The target was pyrimidine/purine nucleoside phosphorylase from Rhodopirellula baltica.

Target sequence: MQVNEYFDGNVTSIAFENGEGRATSGVMLVGDYEFGTSEKELMKIVSGKLEAKLPGEPGFRAYPAGSEFRIDANQKFQVRVIEPTAYLCFYS

Starting antibody Fv, numbered sequentially along each chain: VH: QVQLVQSGAEVKKPGASVKVSCKASGYTFTDSYTNWVRQAPGQGLEWMGEIRDDYGYTYYDEKFQGRVTMTRDTSISTAYMELSRLRSDDTAVYYCARAVDEEDWSLAYWGQGTTVTVSS VL: DIQMTQSPSFLSASVGDRVTITCRASQSVSSYLAWYQQKPEKAPKRLIYKASTLQSGVPSRFSGSGSGTEFTLTISSLQPEDFATYYCQQDYAPGQTFGQGTKLEIK

Folding the sequences together gives this model.
């Protein structure tokens, strides 16, 4: 399995693909991050809590476990991880 | 200034659909979310969902999932809410409201409301 | 969803009184809470956002306080035009739920 590490290992993901498409499953430790997208992303928060400021939005919004958000391709967005957070990300 | 102007009152039969429009002026439409909130006679405010005006991404309250569709047309700065399979308890005033400005998500600006009456 | 509970549901008070309305969240919403005033047959009007920030044009007799799970709206000296229903709303997480409302009547 392909393992991706970001921000000195503070964000780590594993790539996979299934009937729902290409995805990563990962963990973000507490911290502030900026991510870029090359494809559309659907972020599903499985466990934990983060805040995200998505492109064009007035500010950060909380995304607790069970919530999700979408980002268009070729964007940048900011994330504040409040607790260590596990997530799924689907690419399209 | 910022204004949200909604379409006129509707009378519908059970099982029909209604589509309410909300035209925005006085700000850049694509900088915000359009929220939809309803209020049945004598009842409180009930949040229905939101649409991100630039991308068209939506988030619906679970109560309305499967019956509500929120769309927009950025060329005319107009958001839409369509509610299908109407029931008598969908009789309410439907508001659009804008979550914008100053690093918060609360609803600074509201449309005048659209009364939808569902009667057999 | 984050549940918002207001108390009291109904309040009767005299002009000049100090009035306090409370709002409790089922889980922390940090300071992402707004207060709205609604008069009969009118759209709601935002009074307070970010728990304590007064909307421009709202009289200074209105104030908000609190964070986490407990919030208050205070009217320091009630005026006749303050007859209305008041709602809190969390805007911390998607599904921006409202409290059930507090109807304020002026004696």

All structures and effects on binding were predicted computationally, and none was measured.

## Step 1: heavy-chain A99V, light-chain P94V

Introducing heavy-chain A99V and light-chain P94V was predicted to raise binding greatly over the starting design. In CDR-L3, V94 kept the proline's packing against target R61 and Y63 and added a backbone hydrogen bond with target A62, plausibly because valine has the amide hydrogen that proline lacks. In CDR-H3, V99 only grazed target P58, where alanine had made no lasting contact, and nearby E103 gained a salt bridge to target K53. This step did not separate the two changes, and both entered the baseline.

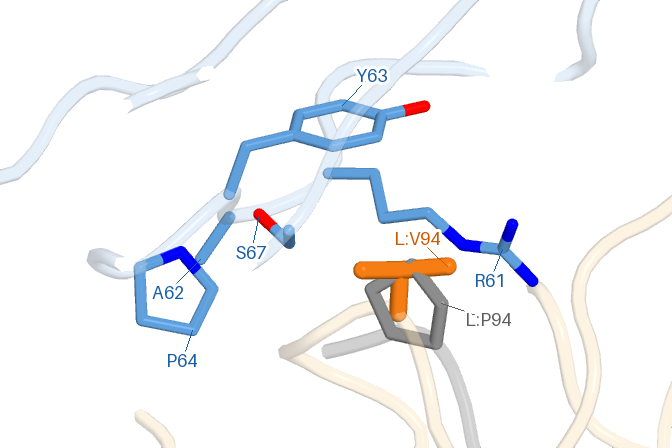
Light-chain P94V beside target R61, A62 and Y63, with the old side chain in gray, the new one in orange and target residues in blue. In every panel, a dashed line is a polar contact in that particular model; only those that persist from model to model count as bonds in the text.

## Step 2: heavy-chain W105Y

Predicted binding after heavy-chain W105Y was on par with that of the baseline. The CDR-H3 tryptophan had rested against target E57, P58 and R61 and hydrogen-bonded to the F60 backbone. Tyrosine covered the same three residues and bonded instead to target E57 and the G59 backbone, while heavy-chain E103 lost its links to target K53 and P58. Either aromatic ring seemed to suit this patch, and the baseline kept tryptophan.

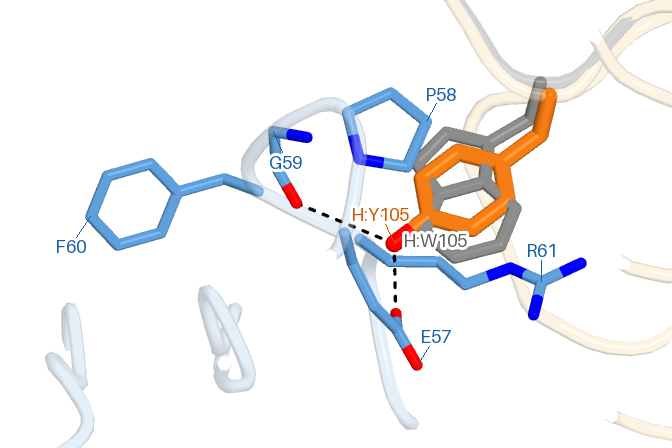
Heavy-chain W105Y with target residues E57 through R61.

## Step 3: light-chain Y92F

In the model, light-chain Y92F appeared to leave the antibody worse at binding. The CDR-L3 tyrosine had lain against target K49, E51 and A62 and hydrogen-bonded to E51. Phenylalanine kept only the packing and backbone bond with A62, suggesting that the hydroxyl had helped hold the ring near the charged pair in this background. Light-chain A93 gained packing with target A62, but heavy-chain E103 lost its salt bridge. The change was dropped.

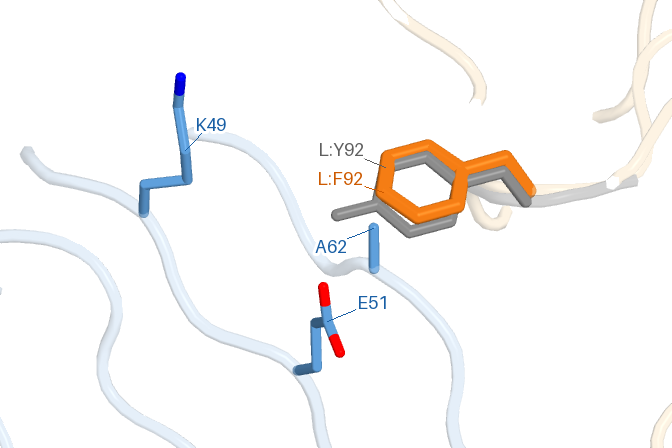
Light-chain Y92F with target K49, E51 and A62.

## Step 4: heavy-chain E50W

For heavy-chain E50W, the prediction was that binding deteriorated sharply. E50, in CDR-H2, had formed a salt bridge with target R61. The variant could not be placed reliably on the target, so its contacts were unknown. Losing the negative charge, adding a bulky ring, or both could have been responsible. Glutamate was retained.

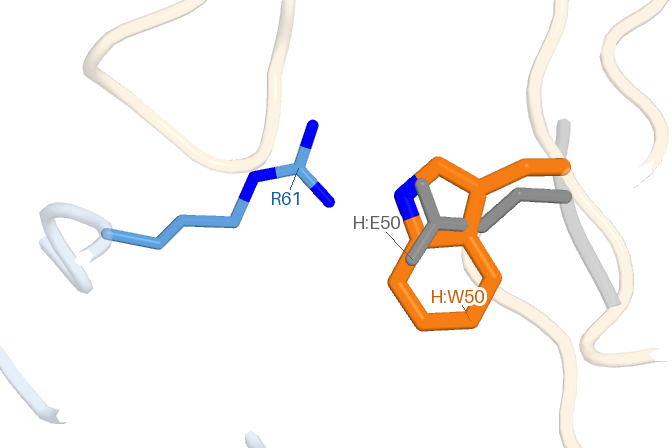
Heavy-chain E50W with target R61.

## Step 5: heavy-chain W105Q, light-chain Y92M

Incorporating heavy-chain W105Q and light-chain Y92M greatly reduced computed affinity. W105 had covered target E57, P58 and R61, and Y92 had covered target K49, E51 and A62. No trustworthy complex emerged with the replacements. Flexible side chains may have been poor substitutes for broad aromatic faces, although neither change could be blamed alone. Both were discarded.

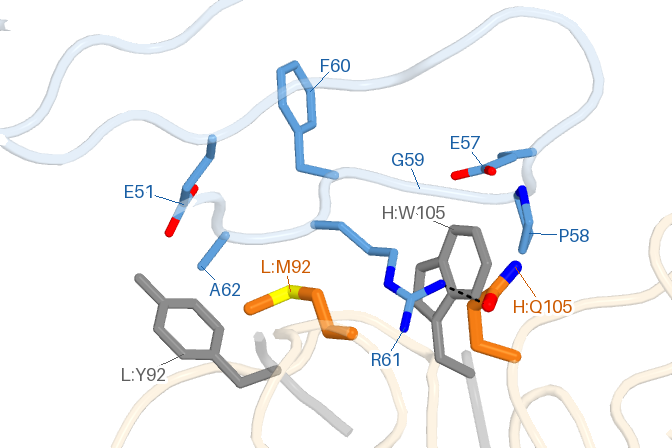
Heavy-chain W105Q and light-chain Y92M with target E51 and E57 through A62.

## Step 6: heavy-chain F29L and Y55N, light-chain Y92F and A93V

All told, the variant carrying heavy-chain F29L and Y55N with light-chain Y92F and A93V was predicted to bind more strongly. In CDR-L3, V93 settled against target P64, which alanine had only brushed. F92 lacked the hydrogen bond to target E51 but packed against E51, R61 and A62 and kept the backbone bond.

In CDR-H2, N55 gave up most of the tyrosine's contact with target D72, while heavy-chain Y57 gained a hydrogen bond to that aspartate. Position 29, in CDR-H1, made no lasting contact before or after, and heavy-chain E103 lost its bonds to target K53 and P58. Because Y92F alone had been unfavorable, its companions presumably compensated, perhaps through the new nonpolar contact with target P64. All four changes were carried forward.

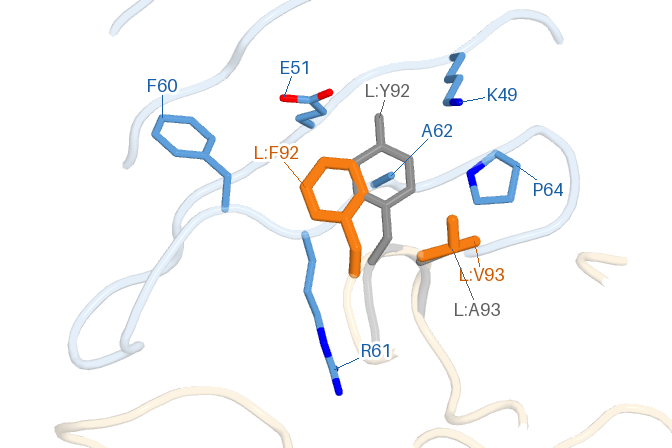
Light-chain Y92F and A93V with target E51, R61, A62 and P64.

## Step 7: heavy-chain W105Y, light-chain V93S

Introducing heavy-chain W105Y and light-chain V93S was predicted to lower binding substantially. Y105 made the same contacts as in step 2, but the small, polar S93 only skimmed target P64, where valine had packed. Light-chain V94 shifted from target Y63 to P64, heavy-chain R52 lost its bond to the target P55 backbone, and heavy-chain Y57 switched its hydrogen bond from target D72 to R70. The earlier tolerance of W105Y cast suspicion on serine. The baseline was unchanged.

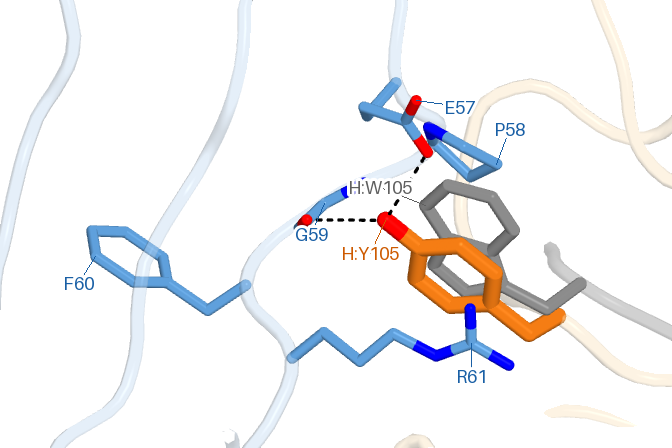
Heavy-chain W105Y with target E57, P58, G59 and R61.

## Step 8: heavy-chain T58W and Y59N, light-chain V93L and V94L

Modelled binding after heavy-chain T58W and Y59N with light-chain V93L and V94L was far worse than that of the baseline. Both CDR-H2 positions had been marginal contacts; afterward, W58 made none and N59 merely grazed target R61. In CDR-L3, L93 still met target P64, but L94 kept only R61, losing Y63 and the A62 backbone bond.

Heavy-chain Y33 and R52 gained packing with target P58 and G56, respectively, while giving up packing and a salt bridge at target E57. This suggested a shifted interface that could not be traced to one change. None was kept.

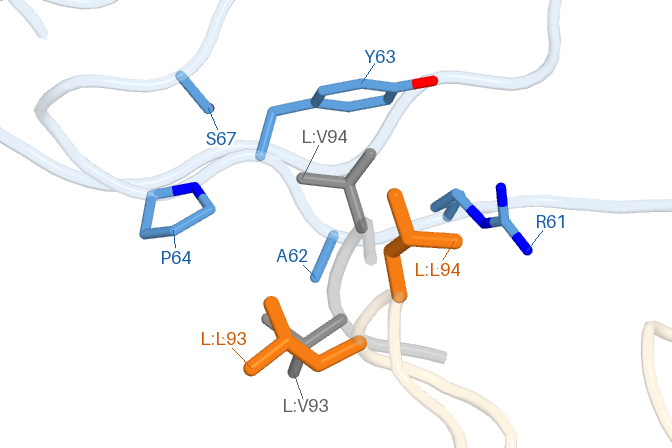
Light-chain V93L and V94L with target R61 through P64 and S67.

## Step 9: heavy-chain W105Y

In the model, heavy-chain W105Y alone appeared to leave the current baseline no better or worse at binding. Tyrosine again preserved packing with target E57, P58 and R61, and its hydrogen bonds to E57 and the G59 backbone brought no net gain. Light-chain V93 gained packing with target A62, while V94 lost it with target R61. The loss in step 7 therefore pointed to light-chain V93S, alone or in combination with the tyrosine. Tryptophan stayed.

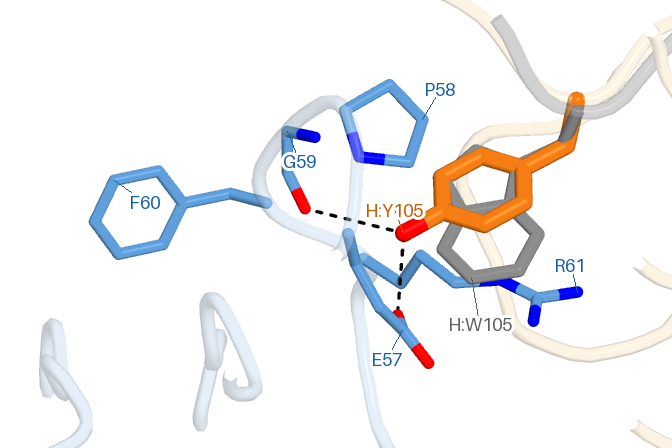
Heavy-chain W105Y beside the target segment from E57 to R61.

## Step 10: light-chain V93F

For light-chain V93F, the computed result was that binding deteriorated. Phenylalanine reached target A62 as well as P64, but neighboring light-chain V94 lost its packing with target R61. The larger ring may have strained the fit of CDR-L3. The contacts did not fully explain the result, since the same loss at V94 had been tolerated in step 9. Valine was retained.

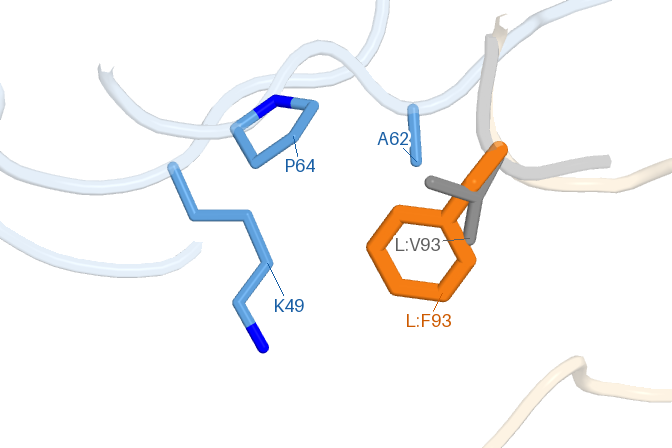
Light-chain V93F with target K49, A62 and P64.

## Step 11: light-chain V94P

Incorporating light-chain V94P, a return to the starting residue, greatly reduced predicted affinity. Proline still lay against target R61 but lost Y63 and the backbone bond with A62. Light-chain V93 also left target P64, and heavy-chain Y33 and Y57 each lost an interaction. New contacts from light-chain Y32 to target G59 and F60 did not compensate. This reversal supported a major role for valine in step 1, probably in part through its backbone amide. V94 remained in the baseline.

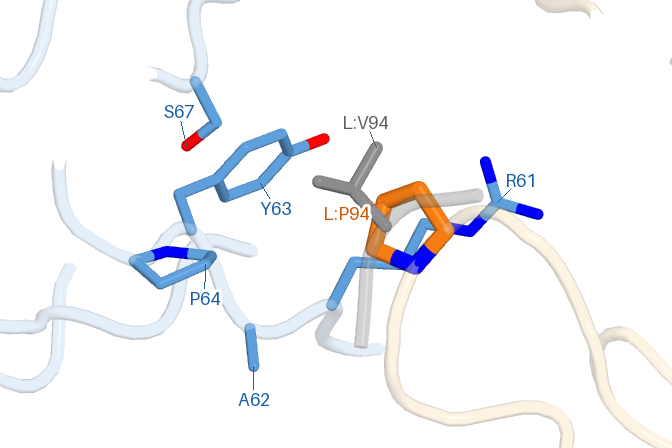
Light-chain V94P with target R61, A62, Y63 and P64.

## Step 12: heavy-chain D101L

Overall, the heavy-chain D101L variant was expected to bind more strongly. The CDR-H3 aspartate had only brushed target G56 and P58, whereas leucine packed against P58, with no other contacts gained or lost. A nonpolar side chain likely suited the proline ring better than a carboxylate, which is costly to withdraw from water without a polar partner. The change joined the baseline.

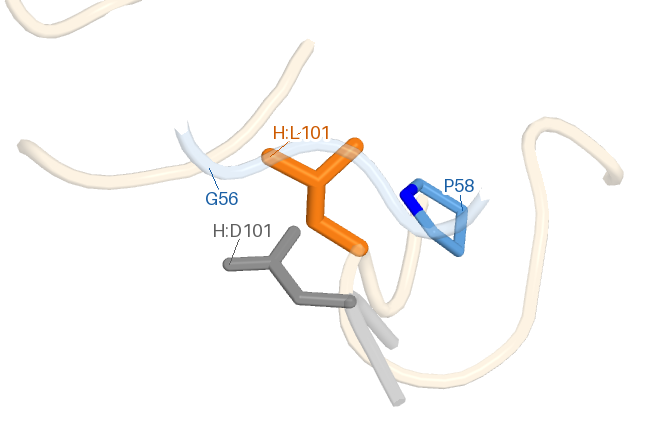
Heavy-chain D101L with target G56 and P58.

## Step 13: heavy-chain W105K, light-chain V93W

Introducing heavy-chain W105K and light-chain V93W was predicted to lower binding severely. W105 had spanned target E57, P58, G59 and R61, and V93 had fitted against target A62 and P64. The variant gave no dependable binding geometry. Lysine may have placed a positive charge near target R61 while removing the aromatic surface, and tryptophan may have crowded CDR-L3. Neither change was adopted.

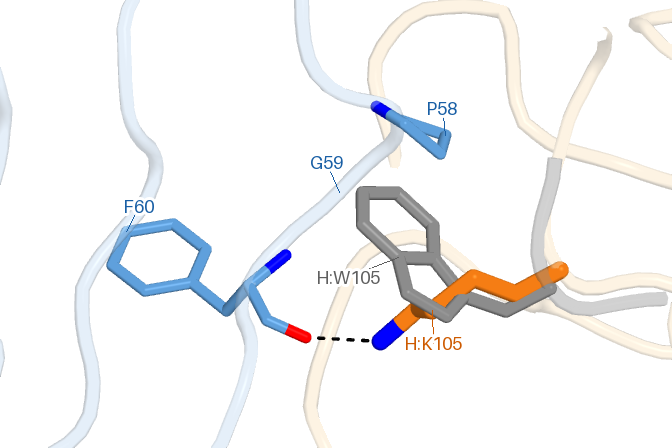
Heavy-chain W105K with target P58, G59 and F60, the previous binder superimposed on the new pose.

## Step 14: heavy-chain W105Y, light-chain D91G, G95K and Q96Y

Predicted binding after heavy-chain W105Y with light-chain D91G, G95K and Q96Y was much worse than that of the baseline. Y105 repeated its earlier contacts. In CDR-L3, Y96 turned a glancing contact with target R61 into packing and a hydrogen bond, G91 lost a faint contact with that arginine, and position 95 stayed off the target. Light-chain F92 lost its packing with target F60.

These contacts did not account for so large a loss. Relocating a glycine may have disturbed the loop, or its more positive charge may have disfavored target R61. All four changes were discarded.

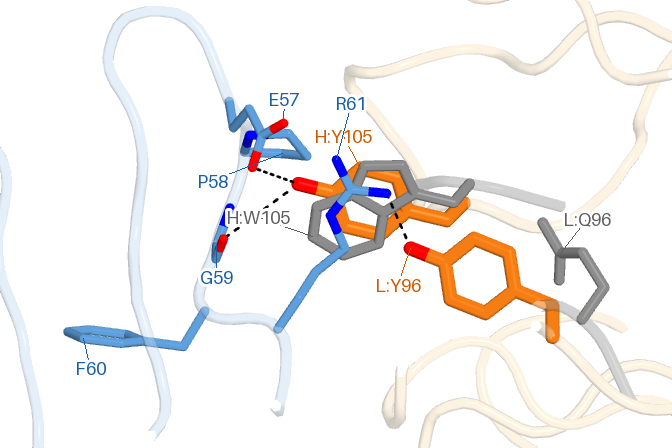
Heavy-chain W105Y and light-chain Q96Y with target E57 through R61.

## Step 15: heavy-chain L101V and D104L

In the model, heavy-chain L101V and D104L appeared to leave the antibody worse at binding. In CDR-H3, the shorter V101 only grazed target P58, where leucine had packed, and L104 remained peripheral, like the aspartate before it. Light-chain F92 lost packing with target F60 and R61, and new hydrogen bonds from heavy-chain W105 and light-chain Q27 did not make up the difference. Together with step 12, this suggested that position 101 needed reach as well as nonpolar character, although D104L may have contributed. The baseline stood.

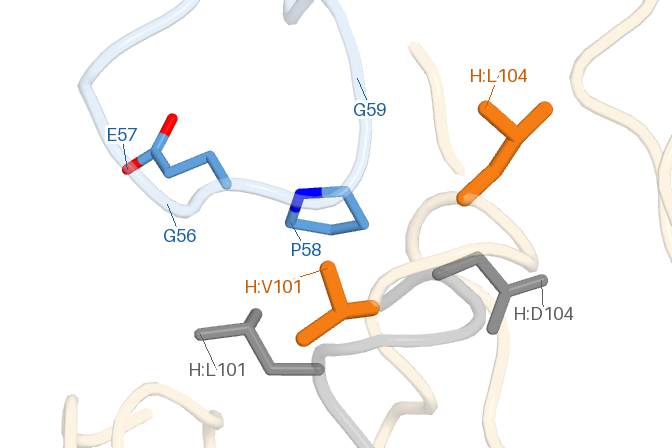
Heavy-chain L101V and D104L with target G56 through G59.

## Final design and target preferences

The best design was the baseline from step 12, with a confidently modelled interface and far better predicted binding than the start. It carried heavy-chain F29L, Y55N, A99V and D101L and light-chain Y92F, A93V and P94V.

Final sequence: VH: QVQLVQSGAEVKKPGASVKVSCKASGYTLTDSYTNWVRQAPGQGLEWMGEIRDDNGYTYYDEKFQGRVTMTRDTSISTAYMELSRLRSDDTAVYYCARVVLEEDWSLAYWGQGTTVTVSS VL: DIQMTQSPSFLSASVGDRVTITCRASQSVSSYLAWYQQKPEKAPKRLIYKASTLQSGVPSRFSGSGSGTEFTLTISSLQPEDFATYYCQQDFVVGQTFGQGTKLEIK

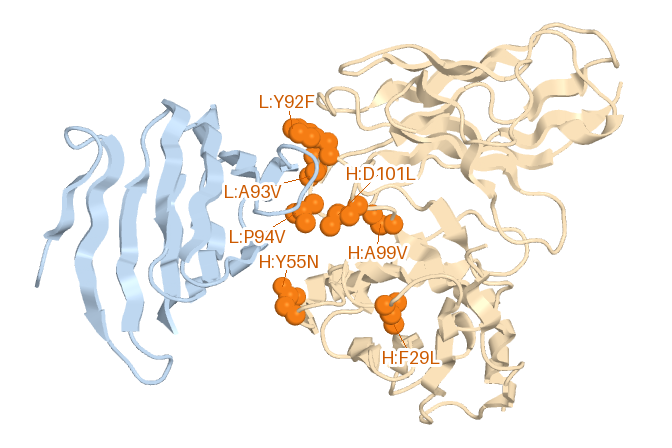
The final complex, with the target in pale blue, the binder in pale orange and side chains differing from the start as orange spheres.

The predictions favored a binder that gripped the target loop and strand from E57 to P64. On the heavy chain, this meant complementary charges, with E50 facing target R61 and R52 facing target E57, supported by a hydrogen bond from Y33. Around target P58, they favored leucine at heavy-chain 101 and an aromatic residue, tryptophan or tyrosine, at 105. Heavy-chain Y57 and Y59 added packing against target R70 and S67.

On the light chain, the predictions favored an aromatic residue at 92 and valines at 93 and 94, covering target R61 through P64, with the backbones of 92 and 94 both bonded to target A62. Tyrosine outperformed phenylalanine at 92 in the only isolated comparison.

The predictions disfavored tryptophan at heavy-chain 50, proline at light-chain 94, and phenylalanine or, probably, serine at light-chain 93. Nonaromatic residues at heavy-chain 105 and leucine at light-chain 94 also fared poorly, but were tested only alongside other changes.